Substitutions in a minibinder directed at a Dialister BppU N-terminal domain-containing protein

The target is a BppU N-terminal domain-containing protein from Dialister, possibly one domain of the full protein.

Target sequence: MLTCQNNTIVLTRGDSAVLKLTVVDGEGQPYKIADNDTVVFTIKKHTTDKEAVLKKTLSDGQIIINPQDTENLEYGQYVYDVELTKENGFVATVITPHRLVISEEVTW

Starting binder sequence: LSFLVQLTAEDKNGKIYVAGLDYYDGDTIYTLNQDQDTGEVTAVDNDGKTYNFTIDPKDAFDARKILKEFLKALAQ

A model of the two together, with the target as the first chain:
Amino acid sequence: MLTCQNNTIVLTRGDSAVLKLTVVDGEGQPYKIADNDTVVFTIKKHTTDKEAVLKKTLSDGQIIINPQDTENLEYGQYVYDVELTKENGFVATVITPHRLVISEEVTW
Amino acid sequence: LSFLVQLTAEDKNGKIYVAGLDYYDGDTIYTLNQDQDTGEVTAVDNDGKTYNFTIDPKDAFDARKILKEFLKALAQ
Repeated sequence: MLTCQNNTIVLTRGDSAVLKLTVVDGEGQPYKIADNDTVVFTIKKHTTDKEAVLKKTLSDGQIIINPQDTENLEYGQYVYDVELTKENGFVATVITPHRLVISEEVTW
Repeated sequence: LSFLVQLTAEDKNGKIYVAGLDYYDGDTIYTLNQDQDTGEVTAVDNDGKTYNFTIDPKDAFDARKILKEFLKALAQ
């Protein structure tokens, strides 16, 4: 099961999830991420950690979290962000760090 | 250069949630906290100043409409 509230993602460990990113410019026009640009969804235990517990790359407009991505994670609180890296080396955080909770399956 | 970023998440039953919502205006970052059931939105800038607005809940995933209402709130 997956839920979101207050920018916090709560994901049952071992469940699948699909994330999608939508970008519009300041005039409200769709912004298309170029094929050579990279968007990475990252989970860490703490924002200051060097090592991520998970990194997933956007593909076909989606970030897919598979059961095996989380099956070995401890239950508890983590943080996530989304980062864009352009081909020219420009890097920007496009979703600032928010909470992510890995929970045990209780219902379906 | 300004842009709004919306991250949505879909559960295994096909229900969609707003997971993250940020607006960038030069060097100012606004974090938007949206209640997708009520349509209430609170934006907080880098200095902790808050801006409140409401969107129709049926438009909860329409980034263009969210941006339009947010920009009205900023102009107040």

All structures and binding effects described here are computed rather than measured, and they may be mistaken.

The first trial introduces F3W+V18A into the binder, and the predicted outcome is no change in affinity. In the binder's first strand, W3 rests against target V23 as F3 does, so the larger ring finds no new partner. Position 18, in the second strand, only grazes target C4 as either valine or alanine. The starting design remains the parent sequence.

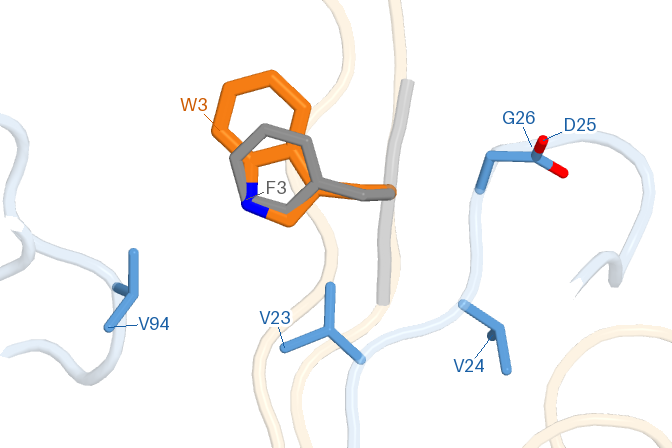
F3W near target V23 and V94, with the old side chain in gray, the new one in orange and target residues in blue. In every panel, a dashed line is a polar contact in that particular model; the text goes by what most predictions agree on, which may be fewer bonds.

When L4F+V5I is modeled, the complex is about as stable as before. F4 keeps the backbone hydrogen bonding and side-chain contact that L4 makes with target V24. I5 occupies the same hydrophobic patch as V5, formed by target L21, V23, V94 and I95. The added bulk appears to be accommodated without benefit, and neither substitution is kept.

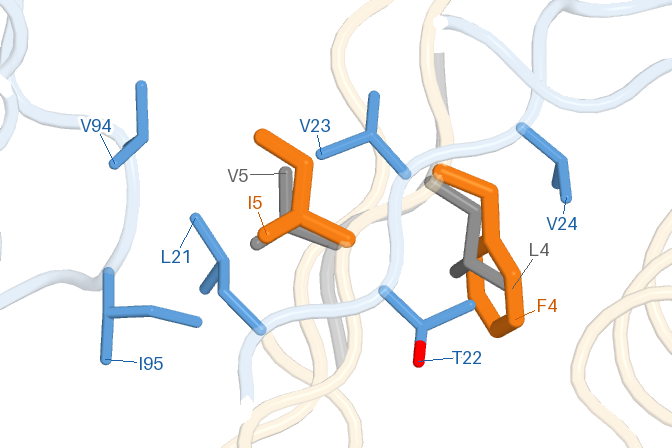
L4F and V5I with target L21, V23, V24, V94 and I95.

The predicted grip of the L4V+A9S variant loosens sharply. Both first-strand positions keep their partners, target V24 and L2 respectively. Nearby, however, binder E10 loses its backbone pairing with target V18, and binder D11 and Y17 lose contact with target L2. A polar serine may sit poorly beside that leucine, although the shorter side chain at position 4 could also contribute.

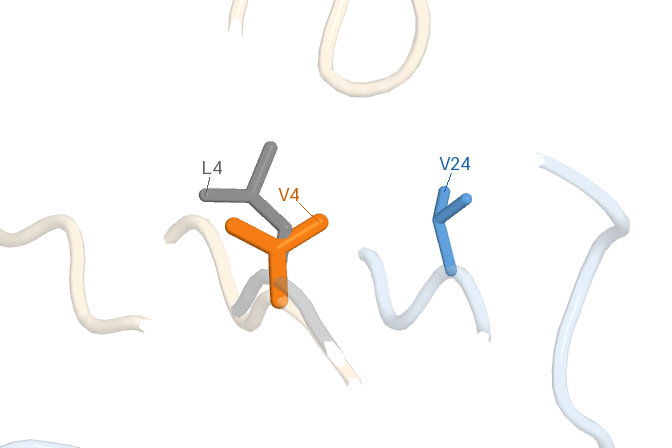
L4V beside target V24.

With A9M+V18S, predicted affinity stays near that of the parent sequence. Where A9 touches target L2, the longer methionine reaches target I9 and L19, exchanging one hydrophobic contact for others. Position 18 remains peripheral, brushing target N7 instead of C4. The pair is not carried forward.

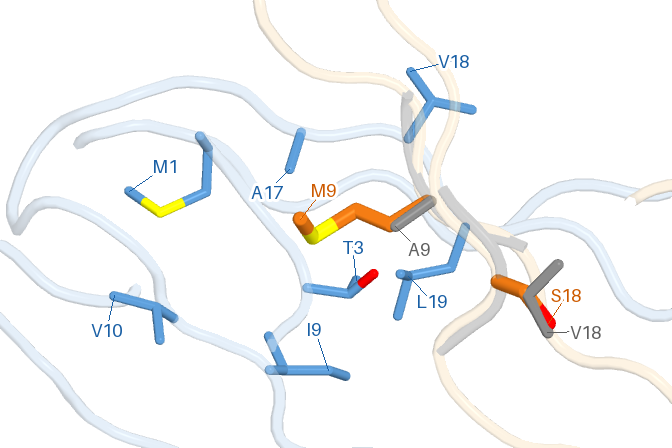
A9M and V18S with target residues including I9, V18 and L19.

Checked in silico, S2P+K12R looks like an improvement. In the binder's N-terminal loop, P2 retains the backbone hydrogen bond of S2 to target G26 and adds packing against it. In the loop after the first strand, R12 only grazes target D15, giving up the salt bridge made by K12. Proline may help by stiffening the approach to the strand, but its effect is not isolated. Both substitutions enter the parent sequence.

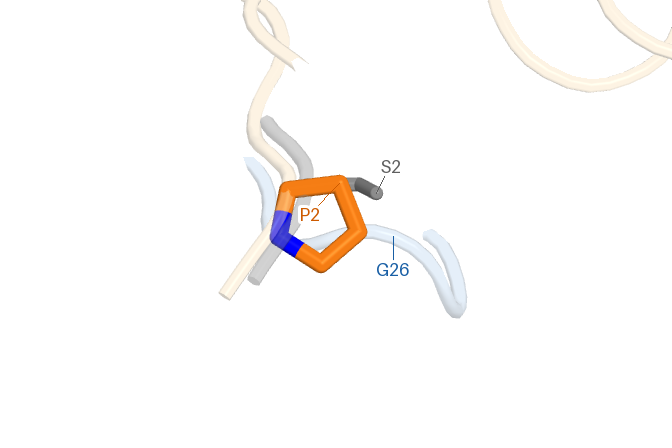
S2P beside target G26.

The A9M+T31Y variant probably binds less strongly, according to the model. M9 trades target L2 for T3, C4, I9 and L19. In the third strand, T31 lies at the edge of target N7, T96 and H98, whereas Y31 sits against H98. Binder Y24 loses its hydrogen bonds to the backbone of target T93 and V94. Because A9M was tolerated earlier, suspicion falls on the bulky tyrosine, though the parent sequence and accompanying substitution differ.

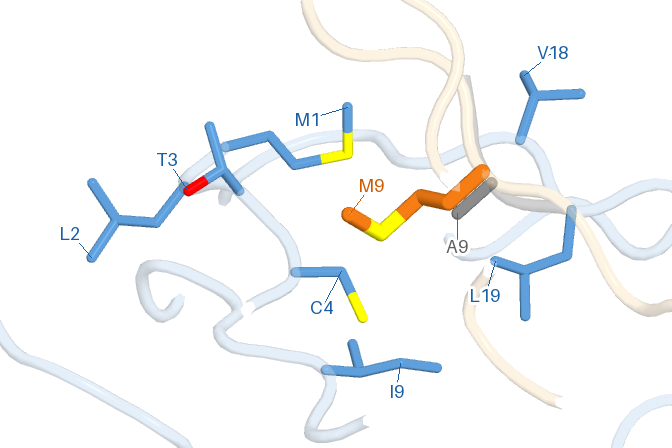
A9M with target L2, T3, C4, I9 and L19.

For A19G+L67P, the predicted outcome is a large loss of affinity, and the model cannot place the binder reliably. In the parent sequence, second-strand A19 contacts target I9 and hydrogen bonds through its backbone to target Y80, while L67 in the helix lies against target G26. Glycine tends to destabilize strands and proline disrupts helices, so either could compromise the binder's fold.

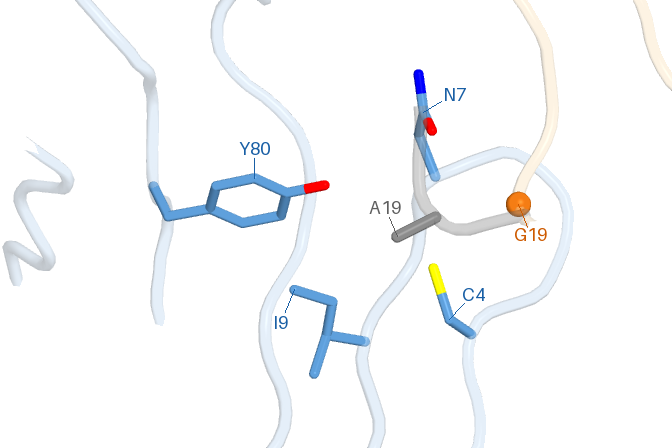
A19G with target C4, N7, I9 and Y80.

Modeling P2V+L7Q destabilizes the complex. V2 preserves both interactions of proline with target G26. Binder L7, in the first strand, sits among target L21, Y80, V82 and I95; Q7 loses V82, gains L19 and forms a hydrogen bond to Y80. That bond may not repay the cost of placing an amide in a largely hydrophobic site, and removing the proline may add to the penalty.

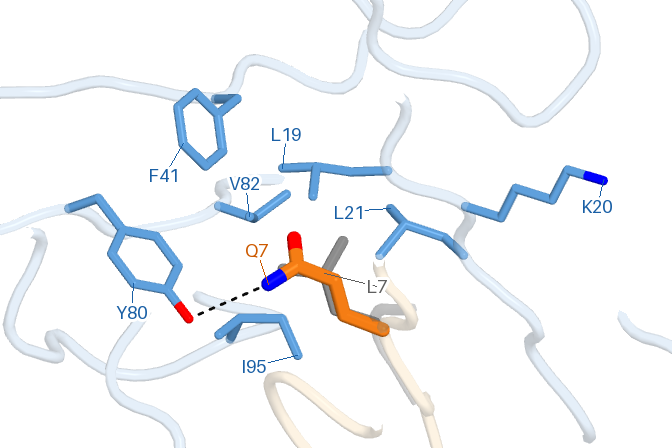
L7Q with target L19, L21, Y80, V82 and I95.

In the P2K+A9R variant, the computed hold on the target weakens greatly. K2 keeps the backbone bond to target G26 but no longer packs against it. R9 leaves target L2 and extends to target L11 and L19, bringing a charge among leucines, which is plausibly costly. The salt bridge gained between binder R12 and target D15 does not rescue the pair.

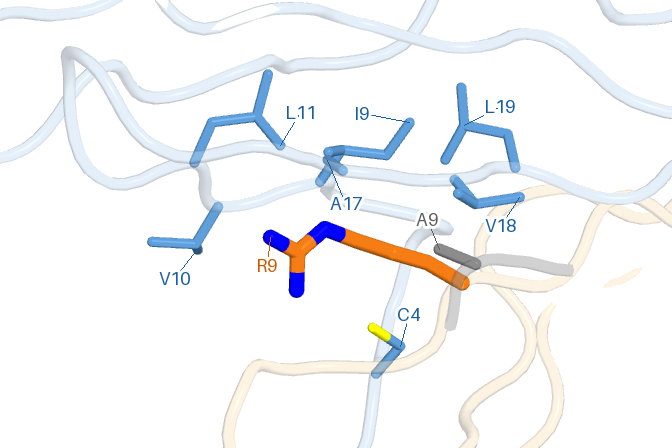
A9R with target residues including I9, L11 and L19.

With Q6K+A19S, predicted affinity falls far below that of the parent sequence. First-strand K6 keeps the backbone pairing with target T22 and adds side-chain contact, while S19 retains alanine's contacts with target I9 and Y80. Binder Y24 disengages from target T93 and V94. The contacts at the substituted sites do not explain so large a drop, though a hydroxyl beside target I9 may be unfavorable.

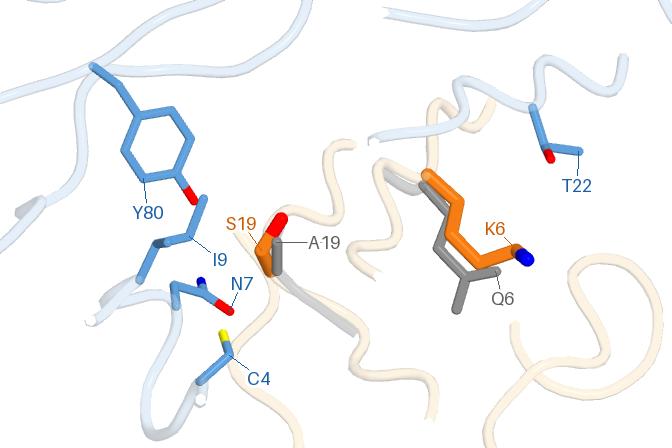
Q6K and A19S with target I9, T22 and Y80.

Assessed computationally, V18F+D22Q looks like a step down. F18 makes no more than the glancing contact of valine with target C4. Second-strand Q22 keeps aspartate's hydrogen bonds to the backbone and side chain of target T96 and adds contact with I95, but binder L7 loses target Y80 and I95. Either the lost charge or the largely unused aromatic ring could be responsible.

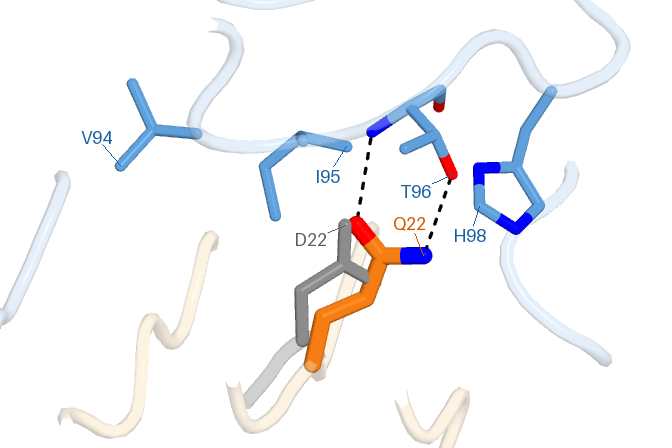
D22Q with target V94, I95, T96 and H98.

The Y17F+D22Y variant is expected to bind less strongly. Second-strand F17 lies against target L2, T3 and C4 just as tyrosine does. Y22 abandons the hydrogen bonds to target T96, instead contacting N7, I95 and H98 and hydrogen bonding to the histidine. Binder F3 and V5 also lose target V94. The loss of the T96 bonds is the more evident explanation, although the missing hydroxyl at position 17 may matter.

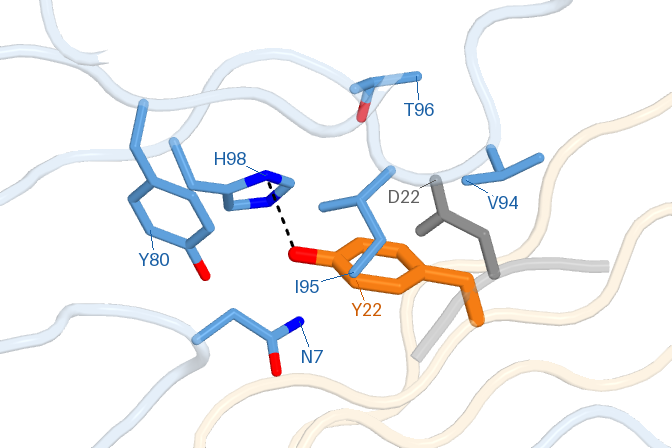
D22Y with target N7, I95, T96 and H98.

For V5A+R12E, the prediction is little change in affinity. A5 keeps target V94 and I95 but no longer reaches L21 or V23. E12 has no persistent target contact, where arginine only brushed target D15. Binder Y24 again loses target T93 and V94, so that loss need not be costly. Neither bulk at position 5 nor positive charge at position 12 appears essential, and the parent sequence is unchanged.

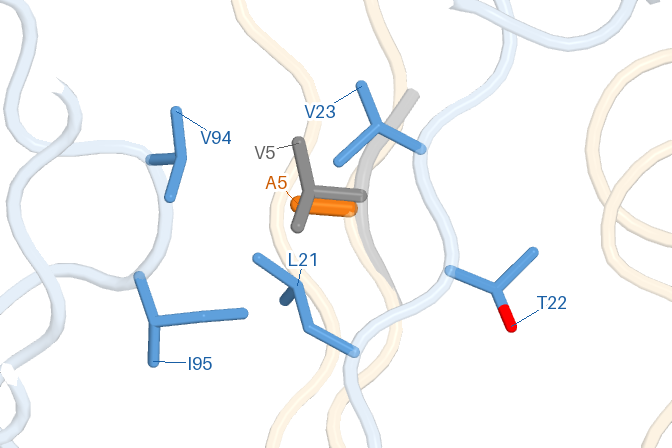
V5A with target L21, V23, V94 and I95.

When V18F+N33R is modeled, the complex is strongly destabilized. F18 again only skims target C4, and third-strand R33 lies against target N6 as asparagine does. Binder L7 loses target Y80, but these small changes do not account for the size of the effect. Both variants carrying F18 fare poorly, which casts doubt on that ring without clearing the arginine.

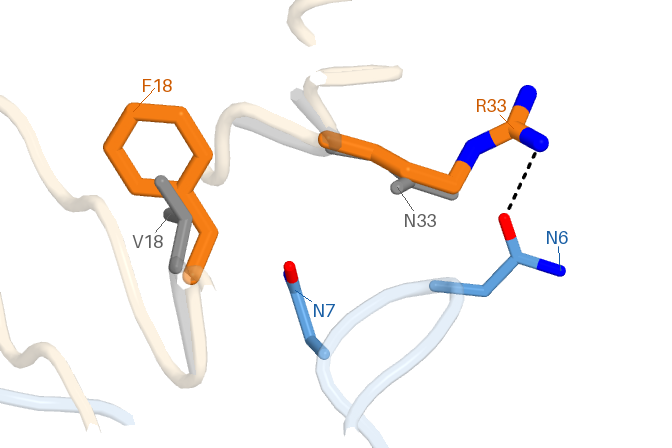
V18F and N33R, shown with target N6 and N7.

The modeled grip of the V5S+D22E variant tightens. S5 gives up target L21 and V23, stays against V94 and I95, and adds a hydrogen bond to the V94 backbone. E22 preserves the bonds to target T96, gains packing on I95 and H98, and hydrogen bonds to H98. Binder L21 also forms a backbone hydrogen bond with target N7, while binder L7 loses target L21 and Y80. Glutamate's extra methylene seems to let it span T96 and H98, but either substitution could drive the gain. Both join the parent sequence.

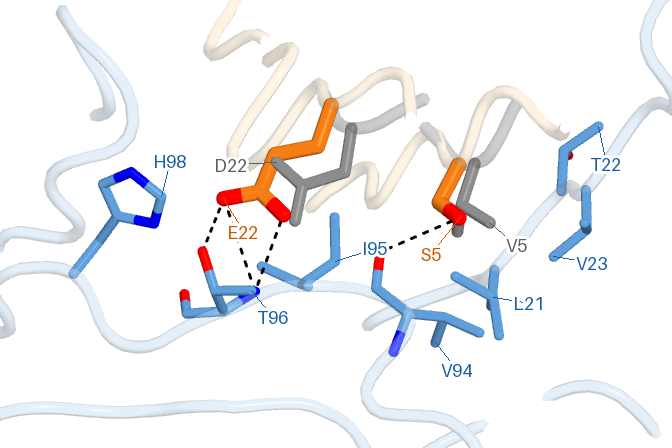
V5S and D22E with target V94, I95, T96 and H98.

With A9Q+Y17A, predicted affinity is diminished relative to the new parent sequence. Q9 keeps target L2, reaches L19 and hydrogen bonds to the backbone of target V10. A17 still touches target L2 and C4 but loses T3 and tyrosine's hydrogen bond to the L2 backbone. Binder L7 also leaves target V82 and I95. Removing the ring probably leaves the target's N-terminal strand less well covered, though the polar glutamine may share the blame.

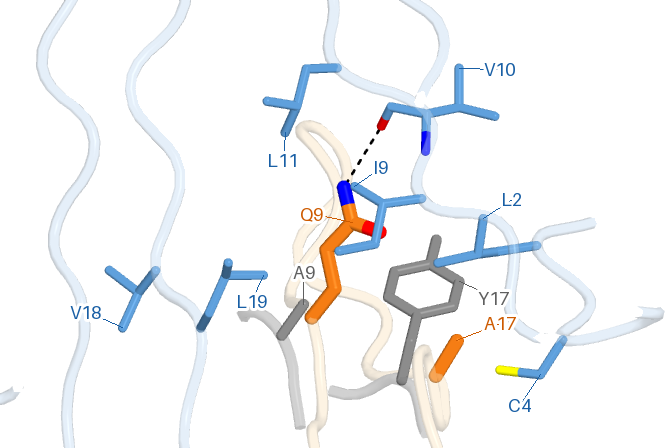
A9Q and Y17A with target L2, C4, V10 and L19.

In silico, L4M+I29L looks like an even exchange. M4 keeps the backbone pairing with target V24 but loses the side-chain contact, and third-strand L29 rests on target T96 as isoleucine does. Together with the L4F result, this suggests some latitude among larger hydrophobic residues at position 4. Neither substitution is adopted.

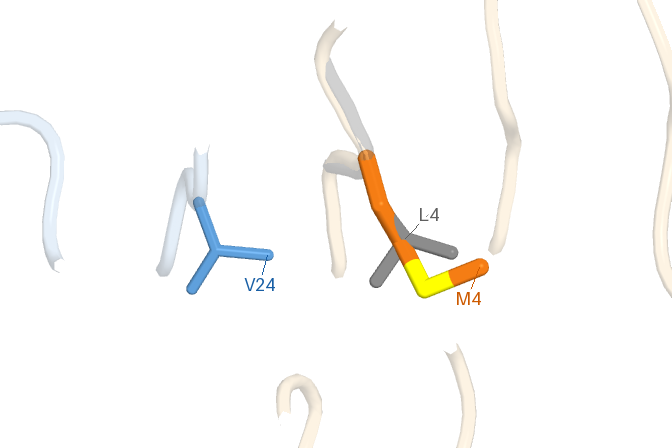
L4M beside target V24.

The G20A+E22Q variant probably binds about as strongly in the model. Second-strand G20 has only marginal contact with target N7, Y80 and I95, whereas A20 packs against I95 and H98. Q22 keeps the bonds to target T96 but loses the hydrogen bond to H98 and the contact with I95, and binder A19 loses its backbone bond to target Y80. The new methyl group may offset these losses, or they may matter little. The parent sequence stands.

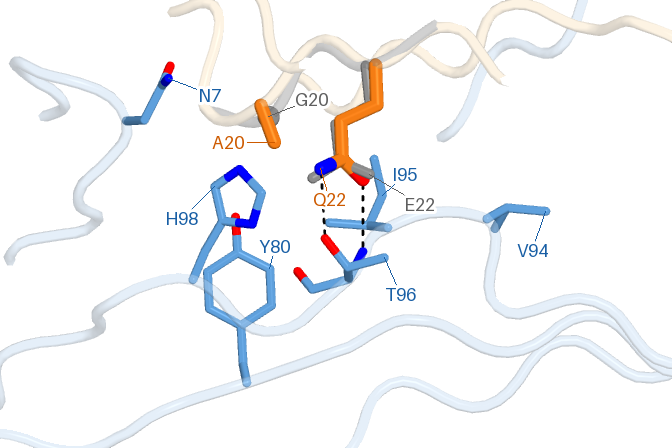
G20A and E22Q with target Y80, I95, T96 and H98.

The best design overall carries S2P+V5S+K12R+D22E. It is predicted to bind far better than the starting design, and its interface is modeled with confidence.

Final binder sequence: LPFLSQLTAEDRNGKIYVAGLEYYDGDTIYTLNQDQDTGEVTAVDNDGKTYNFTIDPKDAFDARKILKEFLKALAQ

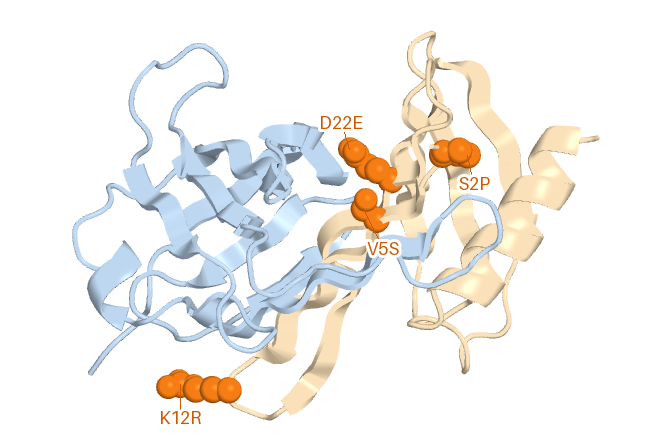
The whole final complex, with the target in pale blue, the binder in pale orange and side chains that differ from the start as orange spheres.

The predictions favor a binder that pairs its first strand with the target, using the backbone of positions 2, 4, 6, 8 and 10 to bond to target G26, V24, T22, K20 and V18. Because every trial changes two residues, the side-chain preferences are inferences. Proline suits position 2, larger hydrophobic residues suit positions 3 and 4, and leucine suits position 7 against target V82 and I95. Position 5 accepts several sizes, with the favored serine bonding to the backbone of target V94. Alanine serves well at positions 9 and 19, beside target L2 and I9 respectively, and tyrosine at position 17 covers target L2, T3 and C4. Position 22 favors a side chain that hydrogen bonds to target T96, with glutamate also reaching H98. The salt bridge from position 12 appears dispensable.

The predictions argue against polar or charged residues at positions 7 and 9, glycine or serine at position 19, aromatic rings at positions 18, 22 and 31, and proline at helix position 67. Valine at position 4, lysine at positions 2 and 6 and arginine at position 33 also warrant caution, since each appears only in a variant with a large predicted loss.